# Side-chain edits in a minibinder against ADP-ribose pyrophosphatase YjhB

The target is ADP-ribose pyrophosphatase YjhB (NUDIX family) from Kordiimonadaceae.

Target sequence: MRQDRDDRTAGEHPQNTIRPVLGVGAVALHDGKVLLIRRAKPPRKGEWSLPGGRVEPGETCRQAVIREVAEETGMTVRILRLIDVVDLIDHDTDGRLTYHYALADYEADVIGGTLTAASDALEAAFFDAAAAVHMPAAADTRRIIASVLKARGLLTDETEQTDGPTA

Starting minibinder sequence: MYEEFSKETKKELREFAKELLKEVDNDEEVMDEFIERVLEKIKKEFGKSAYEKVSNFFYNVLKIGGKEGAKRIAKKILKEAK

Every structure described here, and every gain, loss or lack of change in binding, is a computational estimate rather than a measurement.

## 1. Gly65 to Phe

Changing Gly65 to Phe in the binder's third helix is predicted to weaken binding greatly. The glycine only grazes target Tyr101, and the mutant cannot be placed reliably on the target. A plausible reading is that the helix lies too close to the target here to admit an aromatic ring. The starting design remains the running best.

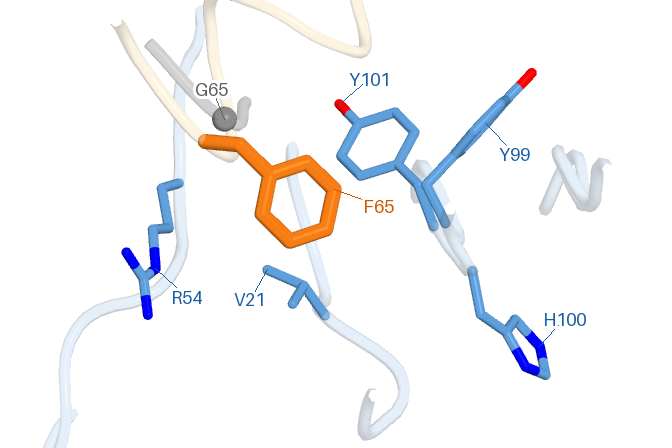
Gly65 to Phe near target Val21, Arg54 and Tyr101, with the old residue in gray, the new one in orange and the target's residues in blue. These views use one predicted model apiece and draw its polar contacts as dashes; the description keeps to bonds found in a majority of the models.

## 2. Gly65 to Leu and Arg72 to Ala

Together, Gly65 to Leu and Arg72 to Ala are predicted to weaken binding sharply, and neither is kept. Arg72, in the binder's fourth helix, rests against target Ile18 and Tyr99, which alanine is probably too short to reach. Leucine may also crowd position 65. The mutant gives no dependable complex, and the two effects cannot be separated.

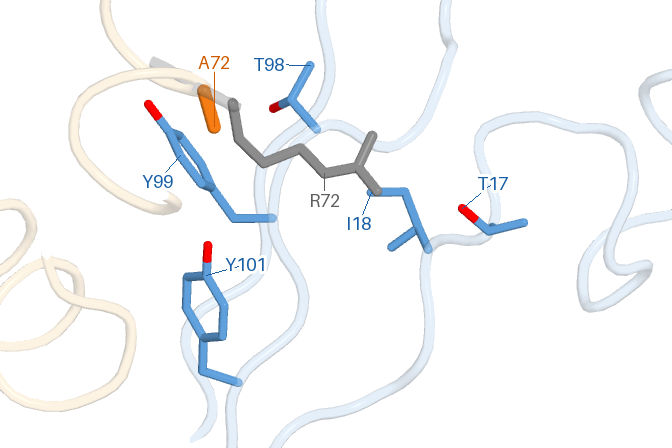
Arg72 to Ala beside target Ile18, Tyr99 and Tyr101.

## 3. Tyr59 to His, Leu62 to Val and Ile64 to Ala

The third-helix mutant carrying Tyr59 to His, Leu62 to Val and Ile64 to Ala is predicted to weaken binding severely and is discarded. In the running best, Tyr59 lies against target Arg39 and hydrogen bonds to Ser49, while Leu62 skims target Pro42 and Pro43. Ile64 fills a largely nonpolar target patch of Val21, Gly23, Tyr101 and Leu103. Every replacement is smaller, so lost packing may explain why no clear binding mode emerges.

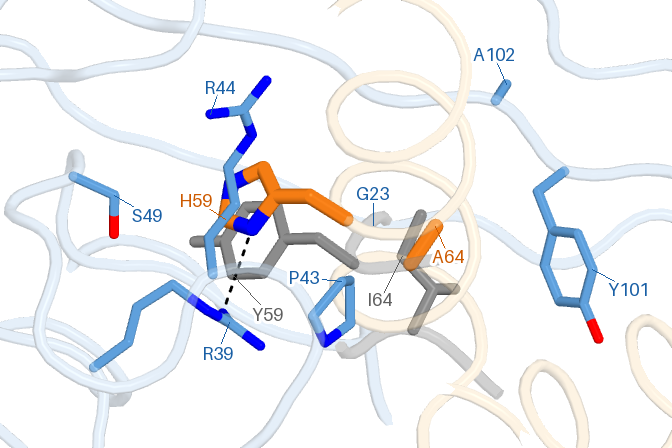
Ile64 to Ala and Tyr59 to His among target Gly23, Arg39, Ser49 and Tyr101.

## 4. Ser55 to Asp

Ser55 to Asp, in the third helix, is predicted to strengthen binding. Serine merely touches Arg44 in a target loop, whereas aspartate forms a salt bridge with it. Pairing a carboxylate with this positive side chain is the likely source of the gain.

The binder's second helix also trades contacts. Glu29 pairs with target Lys45 and Met31 meets target Pro42, while Asp32 loses its salt bridge to target Lys41 and Ile35 leaves the loop's prolines. This mutant becomes the running best.

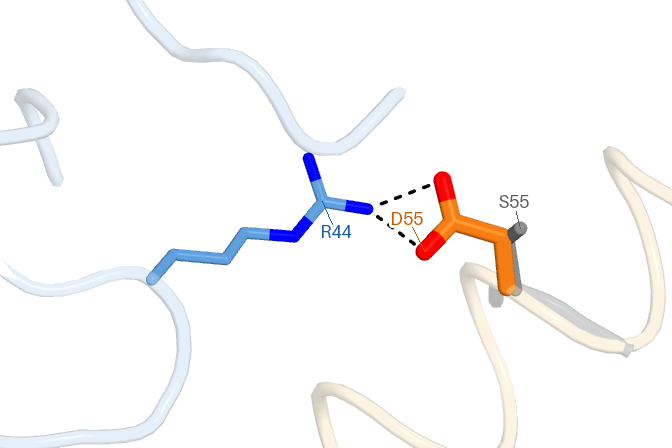
Ser55 to Asp beside target Arg44, with the old binder overlaid on the new pose.

## 5. Gly69 to Asp

In the fourth helix, Gly69 to Asp is predicted to weaken binding. Glycine hardly reaches target Tyr101, while aspartate presses against it and forms a hydrogen bond. However, the binder shifts: its Glu29 and Met31 lose their hold on target Lys45 and Pro42, although Ile35 returns to the prolines. The rearrangement may cost more than the new bond provides, and Gly69 stays.

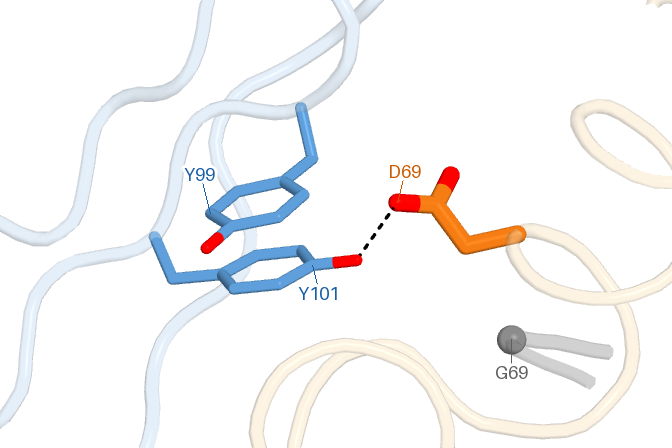
Gly69 to Asp near target Tyr99 and Tyr101, with the old binder overlaid on the new pose.

## 6. Val61 to Asp

A large weakening of binding is predicted for Val61 to Asp, so the edit is dropped. This third-helix valine sits against Tyr99 and Tyr101 on a target strand. Aspartate is similar in size but charged, and stripping water from it to bury it against aromatic rings is probably costly. The mutant's placement is left uncertain.

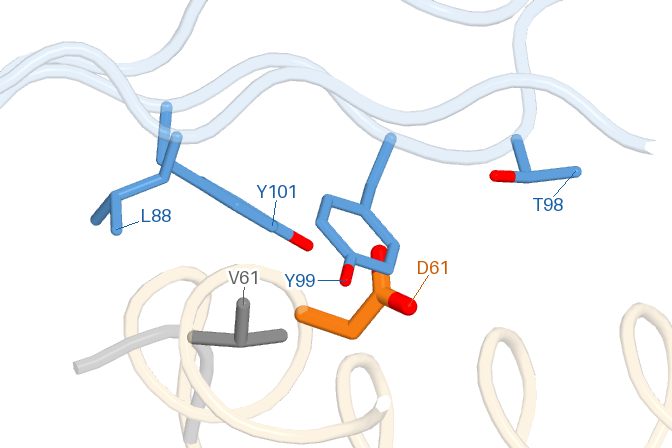
Val61 to Asp, superimposed on the earlier pose, near target Leu88, Tyr99 and Tyr101.

## 7. Asp55 to Pro, Phe57 to Tyr and Gly65 to Asp

Combining Asp55 to Pro, Phe57 to Tyr and Gly65 to Asp is predicted to weaken binding greatly. In the running best, Asp55 pairs with target Arg44, Phe57 lies on target Leu88 and Tyr99, and the Gly65 backbone now hydrogen bonds to target Arg54. Proline removes the charge and may distort the third helix, while aspartate may crowd position 65. No trustworthy complex results, and the tyrosine's own effect is unknown. None of the edits is retained.

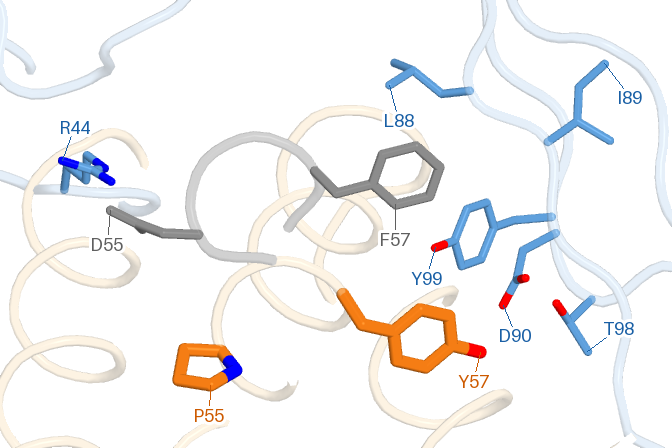
Phe57 to Tyr and Asp55 to Pro, superimposed on the earlier pose, with target Arg44, Leu88 and Tyr99.

## 8. Asn56 to Ile and Lys63 to Tyr

With Asn56 to Ile and Lys63 to Tyr, both in the third helix, binding is predicted to weaken drastically. Asn56 hydrogen bonds to the backbone of target Ala139 and Asp140, which an isoleucine side chain cannot do. Lys63 touches target Leu103, in a space that may suit a flexible chain better than a rigid ring. Either edit could account for the lack of a well-defined complex, and the running best stands.

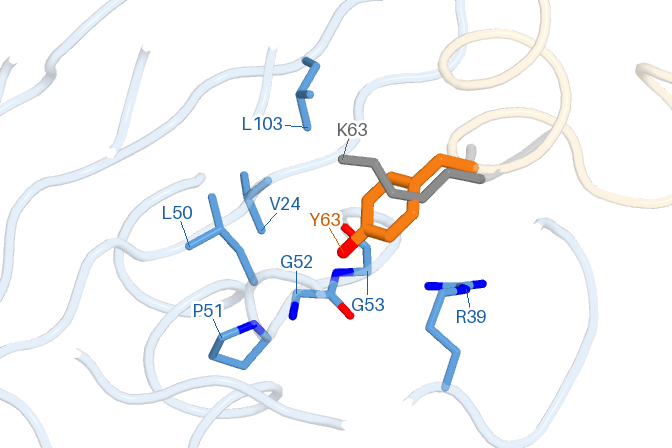
Lys63 to Tyr, superimposed on the earlier pose, among target Leu50, Gly52, Gly53 and Leu103.

## 9. Phe57 to Trp and Lys76 to Arg

Together, Phe57 to Trp and Lys76 to Arg are predicted to strengthen binding. Tryptophan keeps the contacts with target Leu88 and Tyr99, extends to Ile89 and adds a hydrogen bond to Tyr99. Its broad ring and polar NH seem well matched to this strand surface.

In the fourth helix, arginine preserves lysine's salt bridge to target Asp90 and hydrogen bond to the His91 backbone, but leans on Asp92 instead of Asp90. Elsewhere, binder Val61 gains target Leu88, and binder Lys63 leaves Leu103. Both edits enter the running best, though neither can be credited alone.

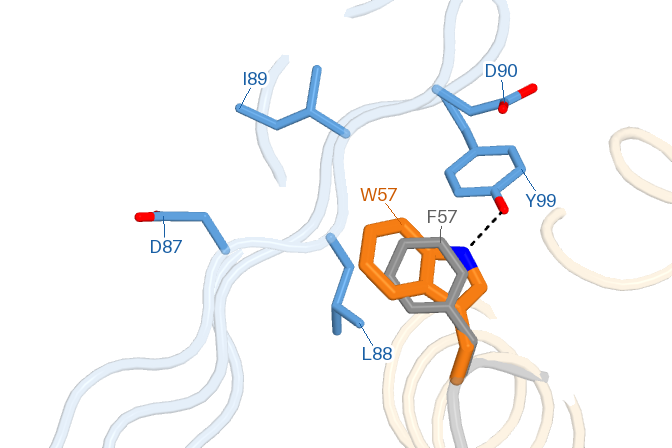
Phe57 to Trp with target Leu88, Ile89 and Tyr99.

## 10. Asp32 to Met and Val61 to Met

The mutant with Asp32 to Met and Val61 to Met is predicted to weaken binding severely and is set aside. From the second helix, Asp32 lies along target Pro42 and Pro43 and hydrogen bonds to the backbone of Arg44 and Lys45. Methionine is a poor partner for those backbone groups. At position 61, it may be too long for the space among target Leu88, Tyr99 and Tyr101. Without a reliable model of the mutant complex, both explanations remain tentative.

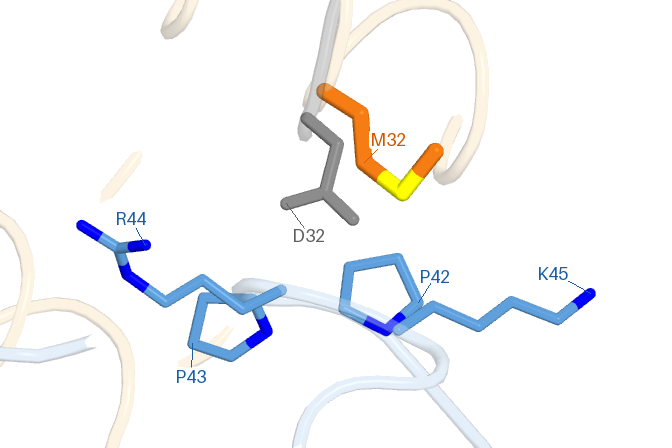
Asp32 to Met, superimposed on the earlier pose, beside target Pro42, Pro43, Arg44 and Lys45.

## 11. Asp55 to Tyr, Gly65 to Phe and Lys75 to Leu

Asp55 to Tyr, Gly65 to Phe and Lys75 to Leu are jointly predicted to weaken binding by a wide margin. Tyrosine cannot keep the salt bridge to target Arg44, and Phe65 is already damaging by itself in the first mutant. Lys75, in the fourth helix, has no lasting contact with the target and seems a less likely cause. No convincing bound arrangement appears, and the running best is unchanged.

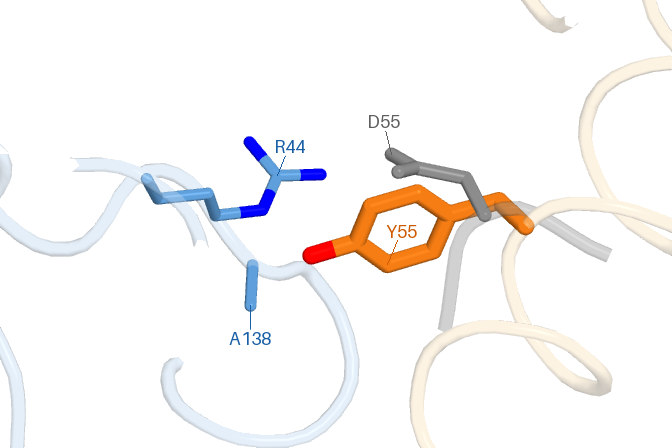
Asp55 to Tyr, superimposed on the earlier pose, near target Arg44 and Ala138.

## 12. Asn60 to Leu, Arg72 to Gln and Glu80 to Ala

With Asn60 to Leu, Arg72 to Gln and Glu80 to Ala, binding is predicted to strengthen. In the third helix, leucine retains asparagine's contact with target Leu88 and also reaches Ala138 and Asp140, plausibly filling the gap with a side chain that is easier to bury.

In the fourth helix, Gln72 gives up target Ile18, stays against Tyr99 and hydrogen bonds to Tyr101. Ala80 loses glutamate's hydrogen bonds to target Thr93, which binder Glu3 now touches. The individual contributions are unresolved, and all three edits pass into the running best.

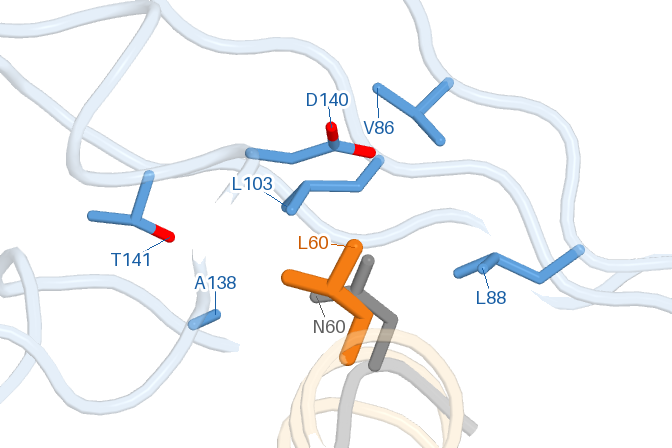
Asn60 to Leu among target Leu88, Leu103, Ala138 and Asp140.

## 13. Val61 to Ile and Leu62 to Ile

The third-helix pair Val61 to Ile and Leu62 to Ile is predicted to weaken binding and is not kept. Ile61 meets the same target residues as valine, while Ile62 keeps target Pro43 but loses Arg44. That arginine also loses its packing with binder Asp32 and a backbone hydrogen bond with binder Asp55. A looser fit around it may outweigh gains elsewhere, such as binder Leu60 reaching target Leu103.

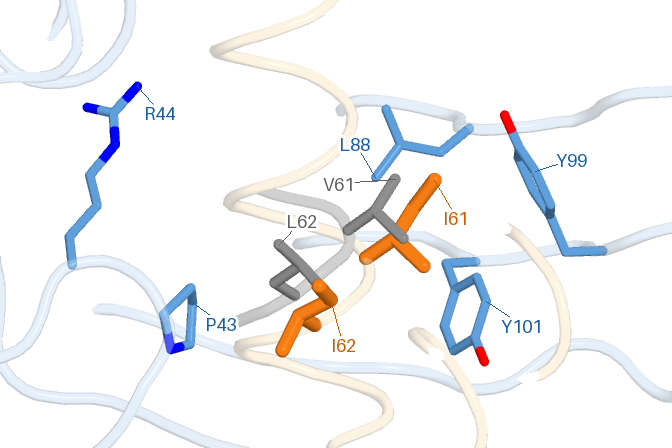
Val61 to Ile and Leu62 to Ile with target Pro43, Arg44, Leu88, Tyr99 and Tyr101.

## 14. Gly65 to Glu

On its own, Gly65 to Glu is predicted to weaken binding greatly. Glutamate contacts target Val21 and Tyr101 and replaces the backbone hydrogen bond to Arg54 with a salt bridge. These local contacts look favorable and do not explain the result. Elsewhere, however, binder Trp57 loses its hydrogen bond to target Tyr99, and binder Tyr59 and Val61 part from target Ala137 and Leu88, respectively. Making room for a side chain may unsettle the helix, a reading consistent with every replacement tried here. Glycine stays.

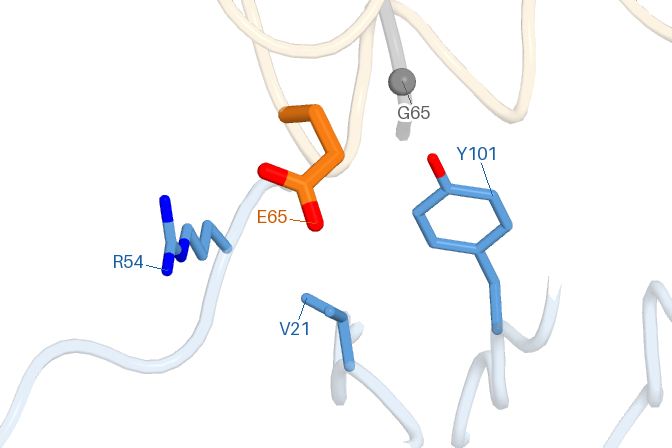
Gly65 to Glu beside target Val21, Arg54 and Tyr101.

## 15. Tyr59 to Gln, Lys67 to Met and Gln72 to Leu

Weaker binding is predicted for Tyr59 to Gln, Lys67 to Met and Gln72 to Leu in combination. Gln59 keeps target Arg44, Ala137 and Ala138, but lacks tyrosine's contacts with Arg39, Glu47 and Ser49 and its hydrogen bond to the Trp48 backbone. Leu72 remains on target Tyr99 without the bond to Tyr101. In the fourth helix, Met67 settles against target Pro43, which lysine only brushes, and Glu68 pairs with target Arg54. These gains apparently fall short of the losses, and the edits are dropped.

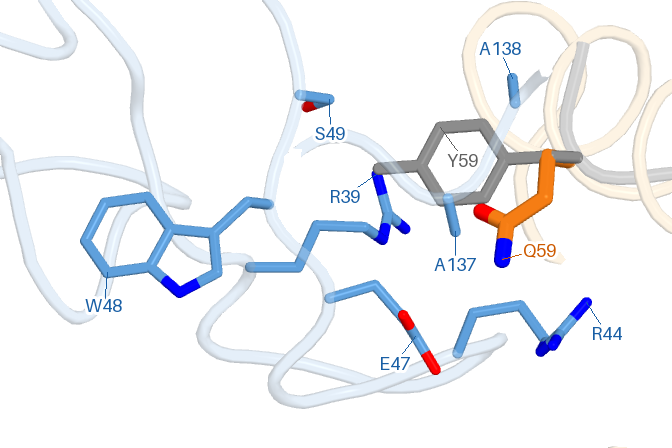
Tyr59 to Gln among target Arg39, Arg44, Trp48, Ser49 and Ala137.

## The final design and what the target favors

Mutant 12 is the overall best, with a confidently modelled interface and much stronger predicted binding than the starting design. It carries Ser55 to Asp, Phe57 to Trp, Asn60 to Leu, Arg72 to Gln, Lys76 to Arg and Glu80 to Ala.

Final sequence: MYEEFSKETKKELREFAKELLKEVDNDEEVMDEFIERVLEKIKKEFGKSAYEKVDNWFYLVLKIGGKEGAKQIAKRILKAAK

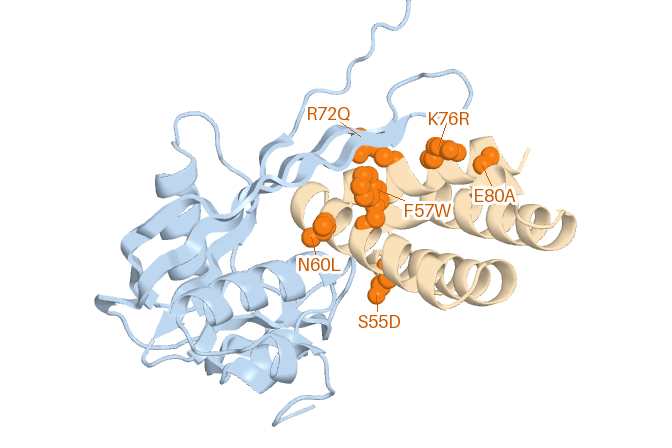
The whole final complex, with the target in pale blue, the binder in pale orange and the side chains that differ from the start as orange spheres.

The predictions favor a third helix that presents nonpolar side chains to the target's strands around Val21, Leu88, Tyr99, Tyr101 and Leu103. On the binder, this means a broad aromatic at 57, leucine at 60, compact valine at 61 and isoleucine at 64, followed by glycine at 65.

Around this core, they favor matched polar groups. The clearest case is an acid at binder position 55 facing target Arg44. Evidence from combined edits also supports Asp32 and Asn56 bonding to the target backbone, Tyr59 reaching target Trp48, Gln72 bonding to target Tyr101, and a positive charge at 76 beside target Asp90.

The predictions disfavor every side chain tried at 65, an acid at 61 or 69, and combinations that shrink Tyr59 or Ile64, enlarge Val61 or remove the polar anchors at 32, 55 and 56. A new hydrogen bond or salt bridge appears to help little if accommodating it disturbs the rest of the interface.